# Substitutions in a nanobody against a Pediococcus metallo-endopeptidase

The target is an ImmA/IrrE family metallo-endopeptidase from Pediococcus pentosaceus, or possibly one domain of it. The binder is a 118-residue nanobody, and both chains are numbered sequentially as shown.

Target sequence: MNNIIEKLGNYAMDNGIGIEMCGLFDPHTPAACNTVTKKVVINTNWYRPKQIPFTFAHEIAHILNGDVENRILYFSSAASASKIELAANTTAIKLLTPYYVNERPTEYIRSSEFMNVFDIPGHLENTVERELTAVLS

Starting binder: QVQLVESGGGLVQPGGSLRLSCVASGFTDDDYVINWFRQAPGKEREFVAGVYSLGGPTYYADSVKGRFTVSRDDAKNTVYLQMNSLKPEDTGVYYCKRVDITTQTALWGQGTQVTVSS

Predicted complex (target, then binder):
């Protein structure tokens, strides 16, 4: 787990995504991306530290998915009916999956543990189950 | 010589309203966050609300959602906190804090007192 932020950072840079890691934010300042400059801002002081990789993957996902409806999009753990936010969450889960799966034997892979490791919001349980099943098949 | 100056605090009855201002001067960075904090006597400073620069989203502590609104007037370099339906629990010194994202520097204002008392 200690190097997943580095791996996400390398992935972002390989895809032309700029990264700012900010430790001066309040613990509740959400991560965000700028869809024009293709830059993500990550709160390293986030109040849910296990969730930081998911917030990072989520903001990367907005840029990968070509989300341009607003100049600034931000991370929210609340459930959303927005197709853009649902797609970003799905892509973020896909981005995290290899870093969970590659460190475990197949028989120890569990959706509930994946969600605990990354503090994934509970409303995404079905998405996590689907993405983990797809990777293991 | 950068400055943040809060104003608009005062004494108000429960259920009343106030609008706080945070005026910035001397800043040149376009990528920043402005957060409002408050501190009651004997308590730690707590997050209230915030906004990203340049049309960015606003976000709020659960205790103030639906009652407080952050807005910006870029022509005046001012961020506002509109506080409605005020409660005694909202009493405290209100601070604005600016974080410049690219340079990763932070500055606090001096604060403005809000007192909600019957």
């Amino acid at each position: 787990m200690n190097n997943i932020i580095e791996k996400l950072g390398n992935y972002a840079m390989d895809n032309g995504i700029g990264i700012e890691m900010c430790g001066l934010f309040d613990p509740h300042t959400p991560a965000a991306c700028n869809t024009v400059t293709k830059k993500v801002v990550i709160n390293t002081n986030w109040y849910r530290p296990k969730q930081i990789p998911f917030t990072f993957a989520h903001e990367i996902a907005h840029i990968l998915n070509g989300d341009v409806e607003n100049r600034i999009l931000y991370f929210s753990s609340a459930a959303s009916a927005s197709k853009i936010e649902l797609a970003a969450n799905t892509t973020a889960i896909k981005l995290l999956t290899p870093y969970y799966v590659n460190e475990r034997p197949t028989e120890y892979i569990r959706s509930s543990e994946f969600m605990n490791v990354f503090d994934i919001p509970g409303h995404l349980e079905n998405t996590v189950e689907r993405e983990l099943t797809a990777v293991l098949s | 010589q950068v400055q943040l100056v809060e104003s608009g605090g005062g004494l108000v009855q429960p259920g009343g309203s106030l609008r706080l201002s945070c005026v910035a001067s001397g800043f040149t960075d376009d990528d920043y966050v402005i957060n409002w904090f408050r501190q009651a006597p004997g308590k730690e400073r707590e997050f209230v609300a915030g906004v990203y620069s340049l049309g960015g989203p606003t976000y709020y502590a659960d205790s103030v959602k639906g009652r407080f609104t952050v807005s910006r007037d870029d022509a005046k370099n001012t961020v506002y906190l509109q506080m409605n339906s005020l409660k005694p629990e909202d009493t405290g010194v209100y601070y604005c804090k600016r974080v410049d994202i690219t340079t990763q520097t932070a500055l606090w204002g001096q604060g403005t007192q809000v007192t909600v008392s019957s």

The target site centres on a loop from G23 to A31, which mixes hydrophobic L24, F25 and P30 with polar D26, H28 and T29. Strands contribute E20 to C22, A32, V41, I72 and Y74, and another loop supplies R71. All structures and binding effects described here are model predictions rather than experimental findings.

## I34M

Were the binder to take on I34M, the predicted result would be essentially no change in binding. Neither side chain at this CDR1 position keeps contact with the target, and the loss of a hydrogen bond from binder N35 to target T29 has little apparent cost. The starting design remains the running best.

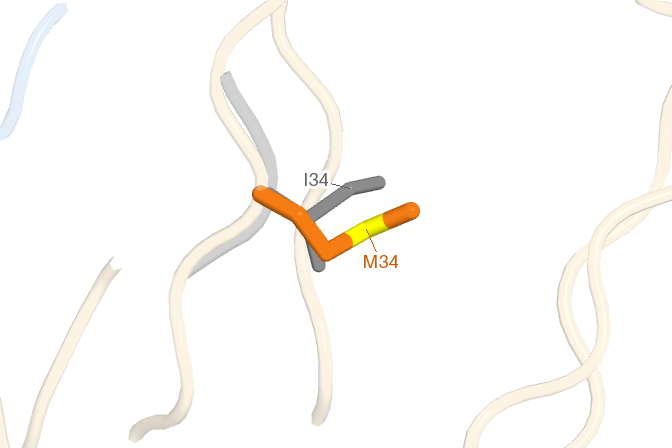
I34M, with the old side chain gray and the new one orange; target residues, blue in close-ups, are too distant to be drawn here. Throughout, dashed lines are the polar contacts of just the one model drawn; the text counts only contacts that most of the models share.

## I101W

If I101W is engineered into this binder, the target is expected to find it a tighter partner. In CDR3, isoleucine rests against target E20, F25 and V41. Tryptophan keeps these neighbours and reaches C22, which binder Q104 stops touching, so the broad indole probably covers this largely nonpolar patch more fully. I101W is carried forward.

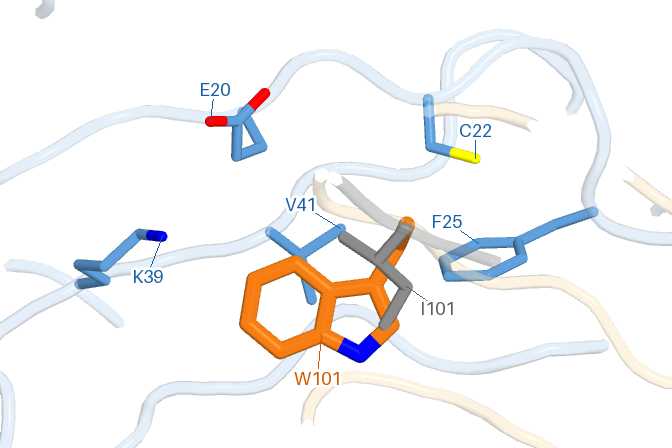
I101W with target E20, C22, F25, K39 and V41.

## V99Y

For the binder carrying V99Y, the modelled association is strongly disfavored relative to the running best. This CDR3 valine sits against target L24 and F25. The mutant cannot be placed reliably on the target, so crowding by the large phenol ring is only an inference. V99 stays.

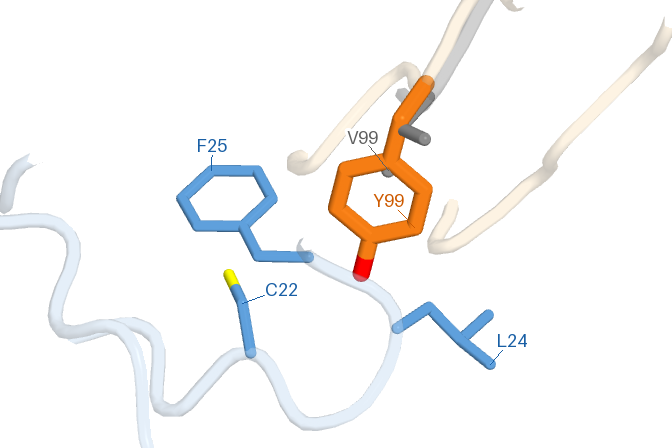
V99Y with target C22, L24 and F25.

## V99L

The V99L mutant's predicted affinity decreases. Leucine still meets target L24 and F25, but binder W101 cedes its contact with target C22 to binder Q104. Even a modestly longer side chain seems to disturb the neighbouring packing, and valine is retained.

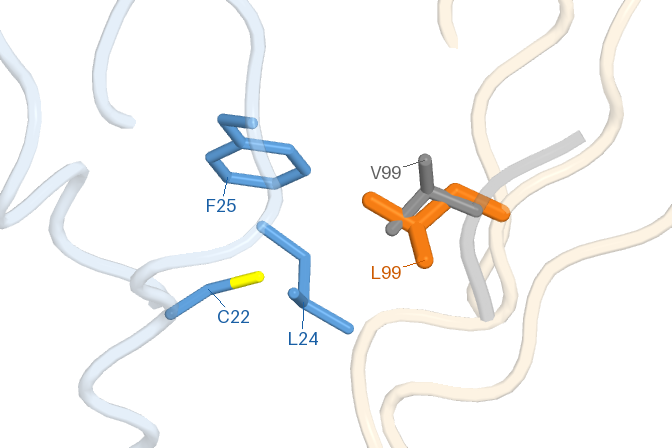
V99L beside target C22, L24 and F25.

## Y59W

With Y59W, the binder is predicted to hold the target more tightly. In CDR2, tyrosine lies against target T29 and P30, while tryptophan also reaches H28, suggesting that a larger ring better spans this loop. Elsewhere, a salt bridge forms between binder D30 and target R71, and one between binder D31 and target K39 breaks. Y59W joins I101W in the running best.

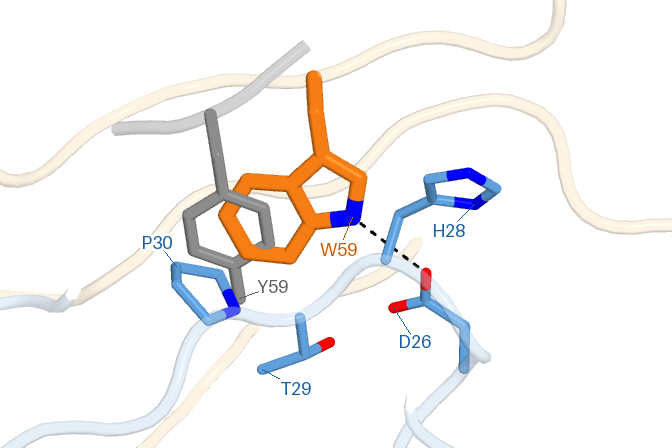
Y59W with target D26, H28, T29 and P30.

## D31N+L54E+A106V

Were the binder to adopt D31N+L54E+A106V, computed binding would improve. In CDR2, L54 merely touches target R71, whereas E54 pairs with its positive charge and also contacts I72. In CDR3, A106 grazes target L24, and the larger V106 settles against it. In CDR1, D31 hydrogen-bonds to target N34, but N31 has no lasting partner.

The salt bridge and added hydrophobic contact are plausible contributors, although no substitution is tested alone. All three are carried forward.

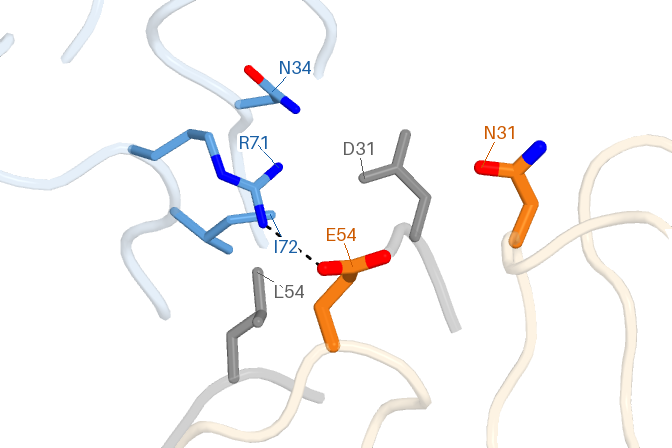
L54E and D31N with target N34, R71 and I72.

## G55S

If G55S is introduced, the target is expected to find the binder a largely unchanged partner. The CDR2 glycine hydrogen-bonds through its backbone to target Y74, while serine only brushes that residue. The bond therefore seems dispensable, but the running best keeps G55.

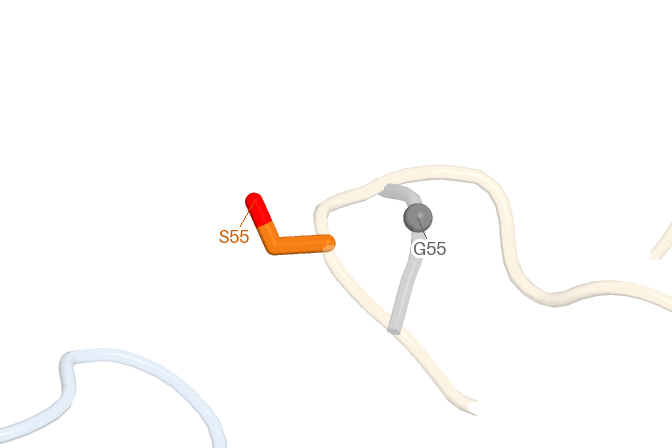
G55S, with no target residue near enough to be drawn.

## Y52L+W59S+V99F

For the binder carrying Y52L+W59S+V99F, predicted association falls far below that of the running best. Beforehand, binder Y52 in CDR2 contacts target T29, P30, A32, V41 and Y74, binder W59 covers H28 to P30, and binder V99 meets L24 and F25. The mutant has no dependable bound arrangement. It removes two aromatic rings and adds bulk at position 99, but these effects cannot be separated, and none of the substitutions is kept.

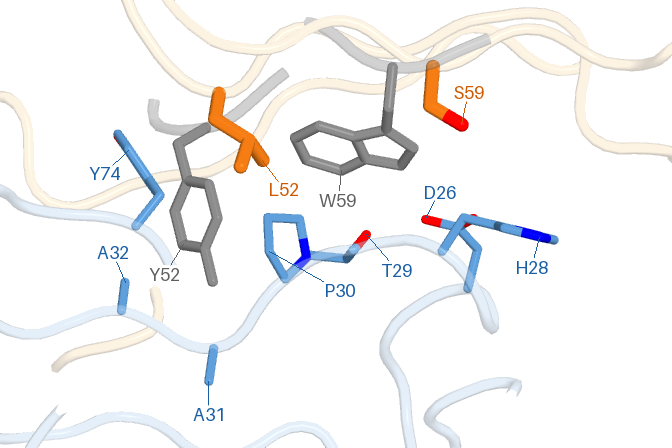
Y52L and W59S with target D26, H28 to A32, and Y74.

## W59Y

The W59Y mutant's computed affinity drops. Returning to tyrosine preserves contact with target T29 and P30 but gives up H28 and a hydrogen bond to D26. A new salt bridge from binder K97 to target D26 apparently does not compensate. This agrees with the earlier Y59W result, and W59 stays.

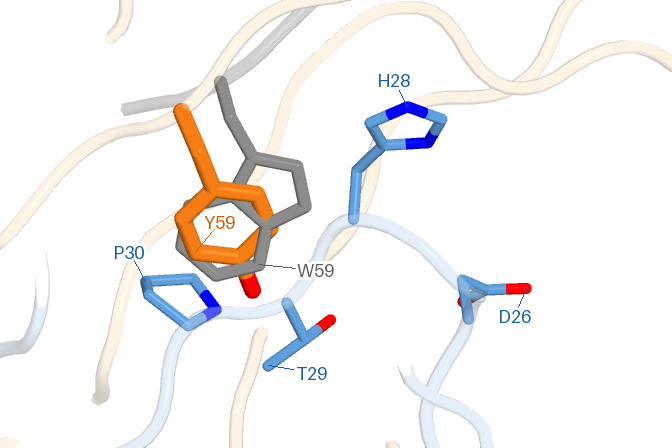
W59Y with target D26, H28, T29 and P30.

## P57V

With P57V, the modelled binder appears to bind about as tightly. Valine leans on target Y74 as the CDR2 proline does, and the backbone hydrogen bond to Y74 passes from binder G55 to E54. Proline's rigid ring seems unnecessary here, though the running best is unchanged.

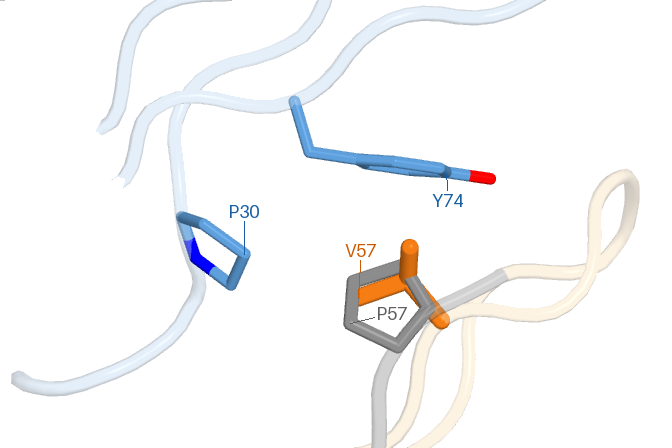
P57V with target P30 and Y74.

## Y52V

Were the binder to take on Y52V, the predicted result would be a large loss of binding. Valine retains target P30 and Y74 and gains a backbone hydrogen bond to the latter. However, it loses T29, A32, V41 and tyrosine's hydrogen bond to the P30 backbone, and binder E54 loses its salt bridge with target R71. Valine probably lacks the reach to tie the loop to the surrounding strands, so Y52 is retained.

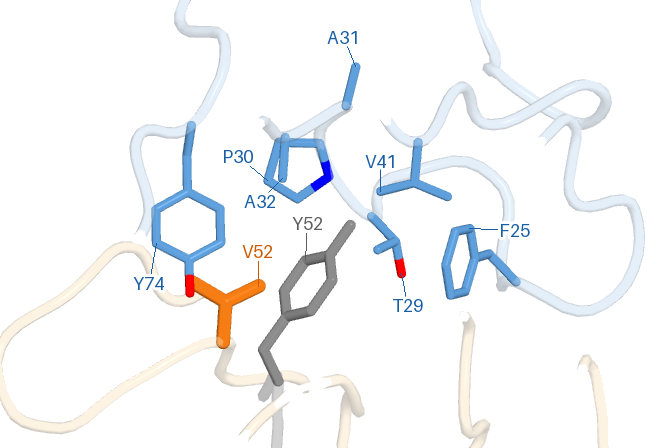
Y52V with target F25, T29 to A32, V41 and Y74.

## Y52D

If Y52D is built into the binder, the target is expected to find it a much looser partner. No trustworthy placement emerges, leaving the new contacts unknown. Aspartate, like valine, is presumably too short to replace the ring, and it would bring charge near nonpolar target P30, A32 and V41. The substitution is dropped.

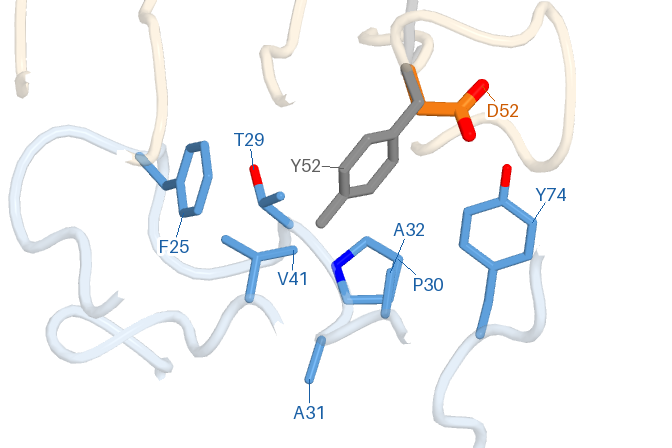
Y52D laid onto the earlier design's pose, with target F25, T29 to A32, V41 and Y74.

## V99N

For the binder carrying V99N, computed association is heavily disfavored relative to the running best. Asparagine keeps valine's contacts with target L24 and F25 and even hydrogen-bonds to the L24 backbone. Elsewhere, binder G55 and W59 lose their hydrogen bonds to the target. Burying a polar amide against hydrophobic side chains may cost more than the new bond returns. V99 stays.

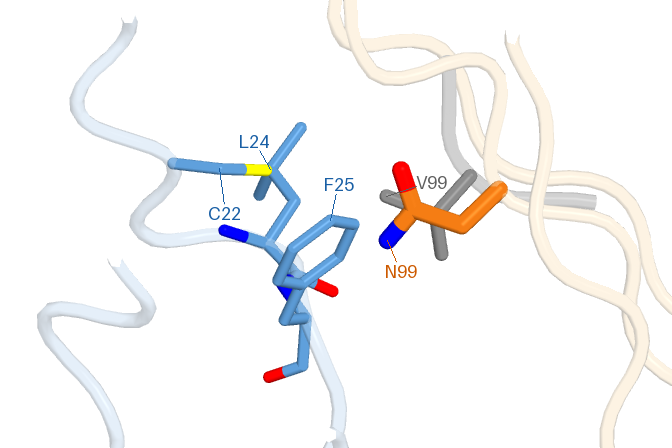
V99N with target C22, L24 and F25.

## N35T

The N35T mutant's predicted affinity decreases. Both CDR1 residues hydrogen-bond to target D26, so the local contact does not explain the result. Binder Y52 loses its packing against target P30 and Y74, which may reflect a wider shift of the interface. N35 is retained.

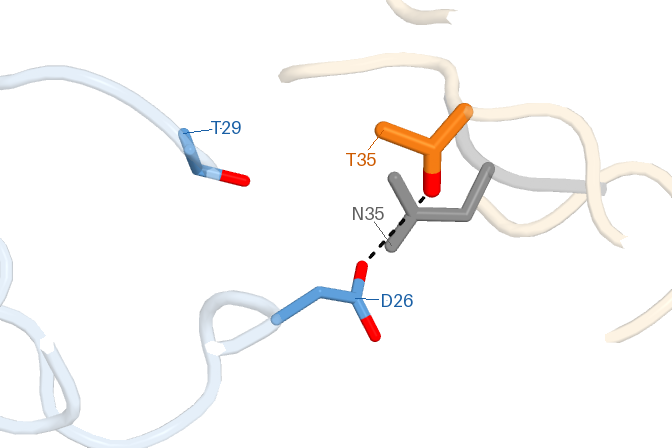
N35T with target D26 and T29.

## W59Q

With W59Q, the binder is predicted to bind less tightly. Glutamine touches target H28 but loses T29, P30 and the hydrogen bond to D26. Like tyrosine, it covers only part of the surface that tryptophan spans, which likely accounts for the decline. W59 stays.

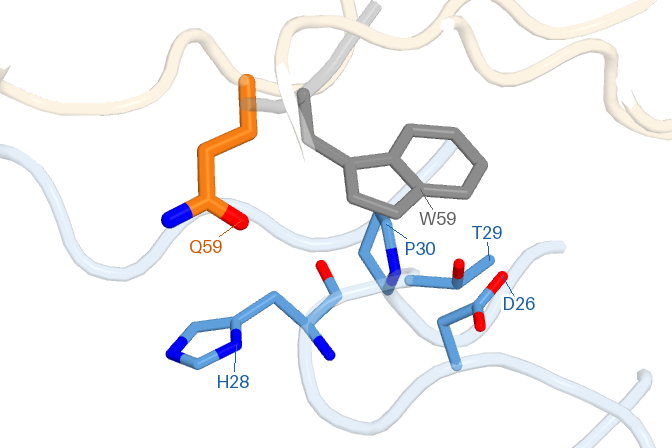
W59Q with target D26, H28, T29 and P30.

## P57S

Were the binder to adopt P57S, modelled binding would stay about the same. Serine maintains proline's contact with target Y74, and the backbone hydrogen bond again moves from binder G55 to E54. The position seems to accept small polar and nonpolar residues alike. The running best keeps P57.

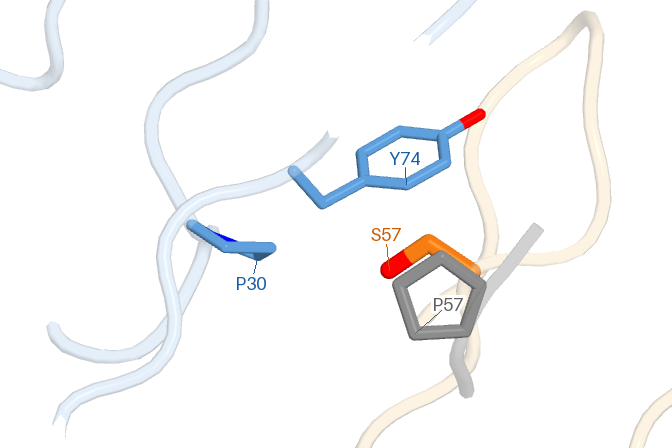
P57S with target P30 and Y74.

## The final design and the target's preferences

The best design overall carries D31N+L54E+Y59W+I101W+A106V. It is predicted to bind far better than the starting nanobody, and its interface is modelled with confidence.

Final binder: QVQLVESGGGLVQPGGSLRLSCVASGFTDDNYVINWFRQAPGKEREFVAGVYSEGGPTWYADSVKGRFTVSRDDAKNTVYLQMNSLKPEDTGVYYCKRVDWTTQTVLWGQGTQVTVSS

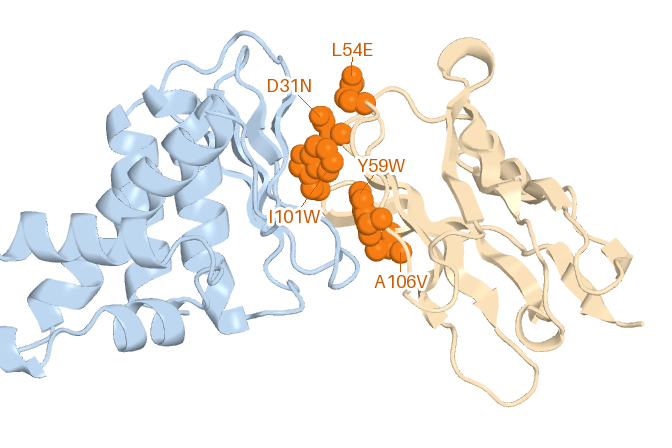
The whole final complex, with the target pale blue, the binder pale orange and side chains that differ from the start as orange spheres.

The predictions favor large aromatic side chains at three binder positions. Y52 links the target's T29 and P30 to the nearby strands, W59 covers H28 to P30 while hydrogen-bonding to D26, and W101 lies across E20, C22, F25 and V41. Binder position 99 does best with a compact, hydrophobic valine against target L24 and F25, and position 35 prefers asparagine to threonine beside target D26. Binder E54 opposite target R71 and V106 against target L24 are supported only as a set with N31.

The substitutions tried at binder positions 34, 55 and 57 make little predicted difference. The changes to avoid, on these predictions, are smaller side chains at 52 or 59 and added bulk or polarity at 99.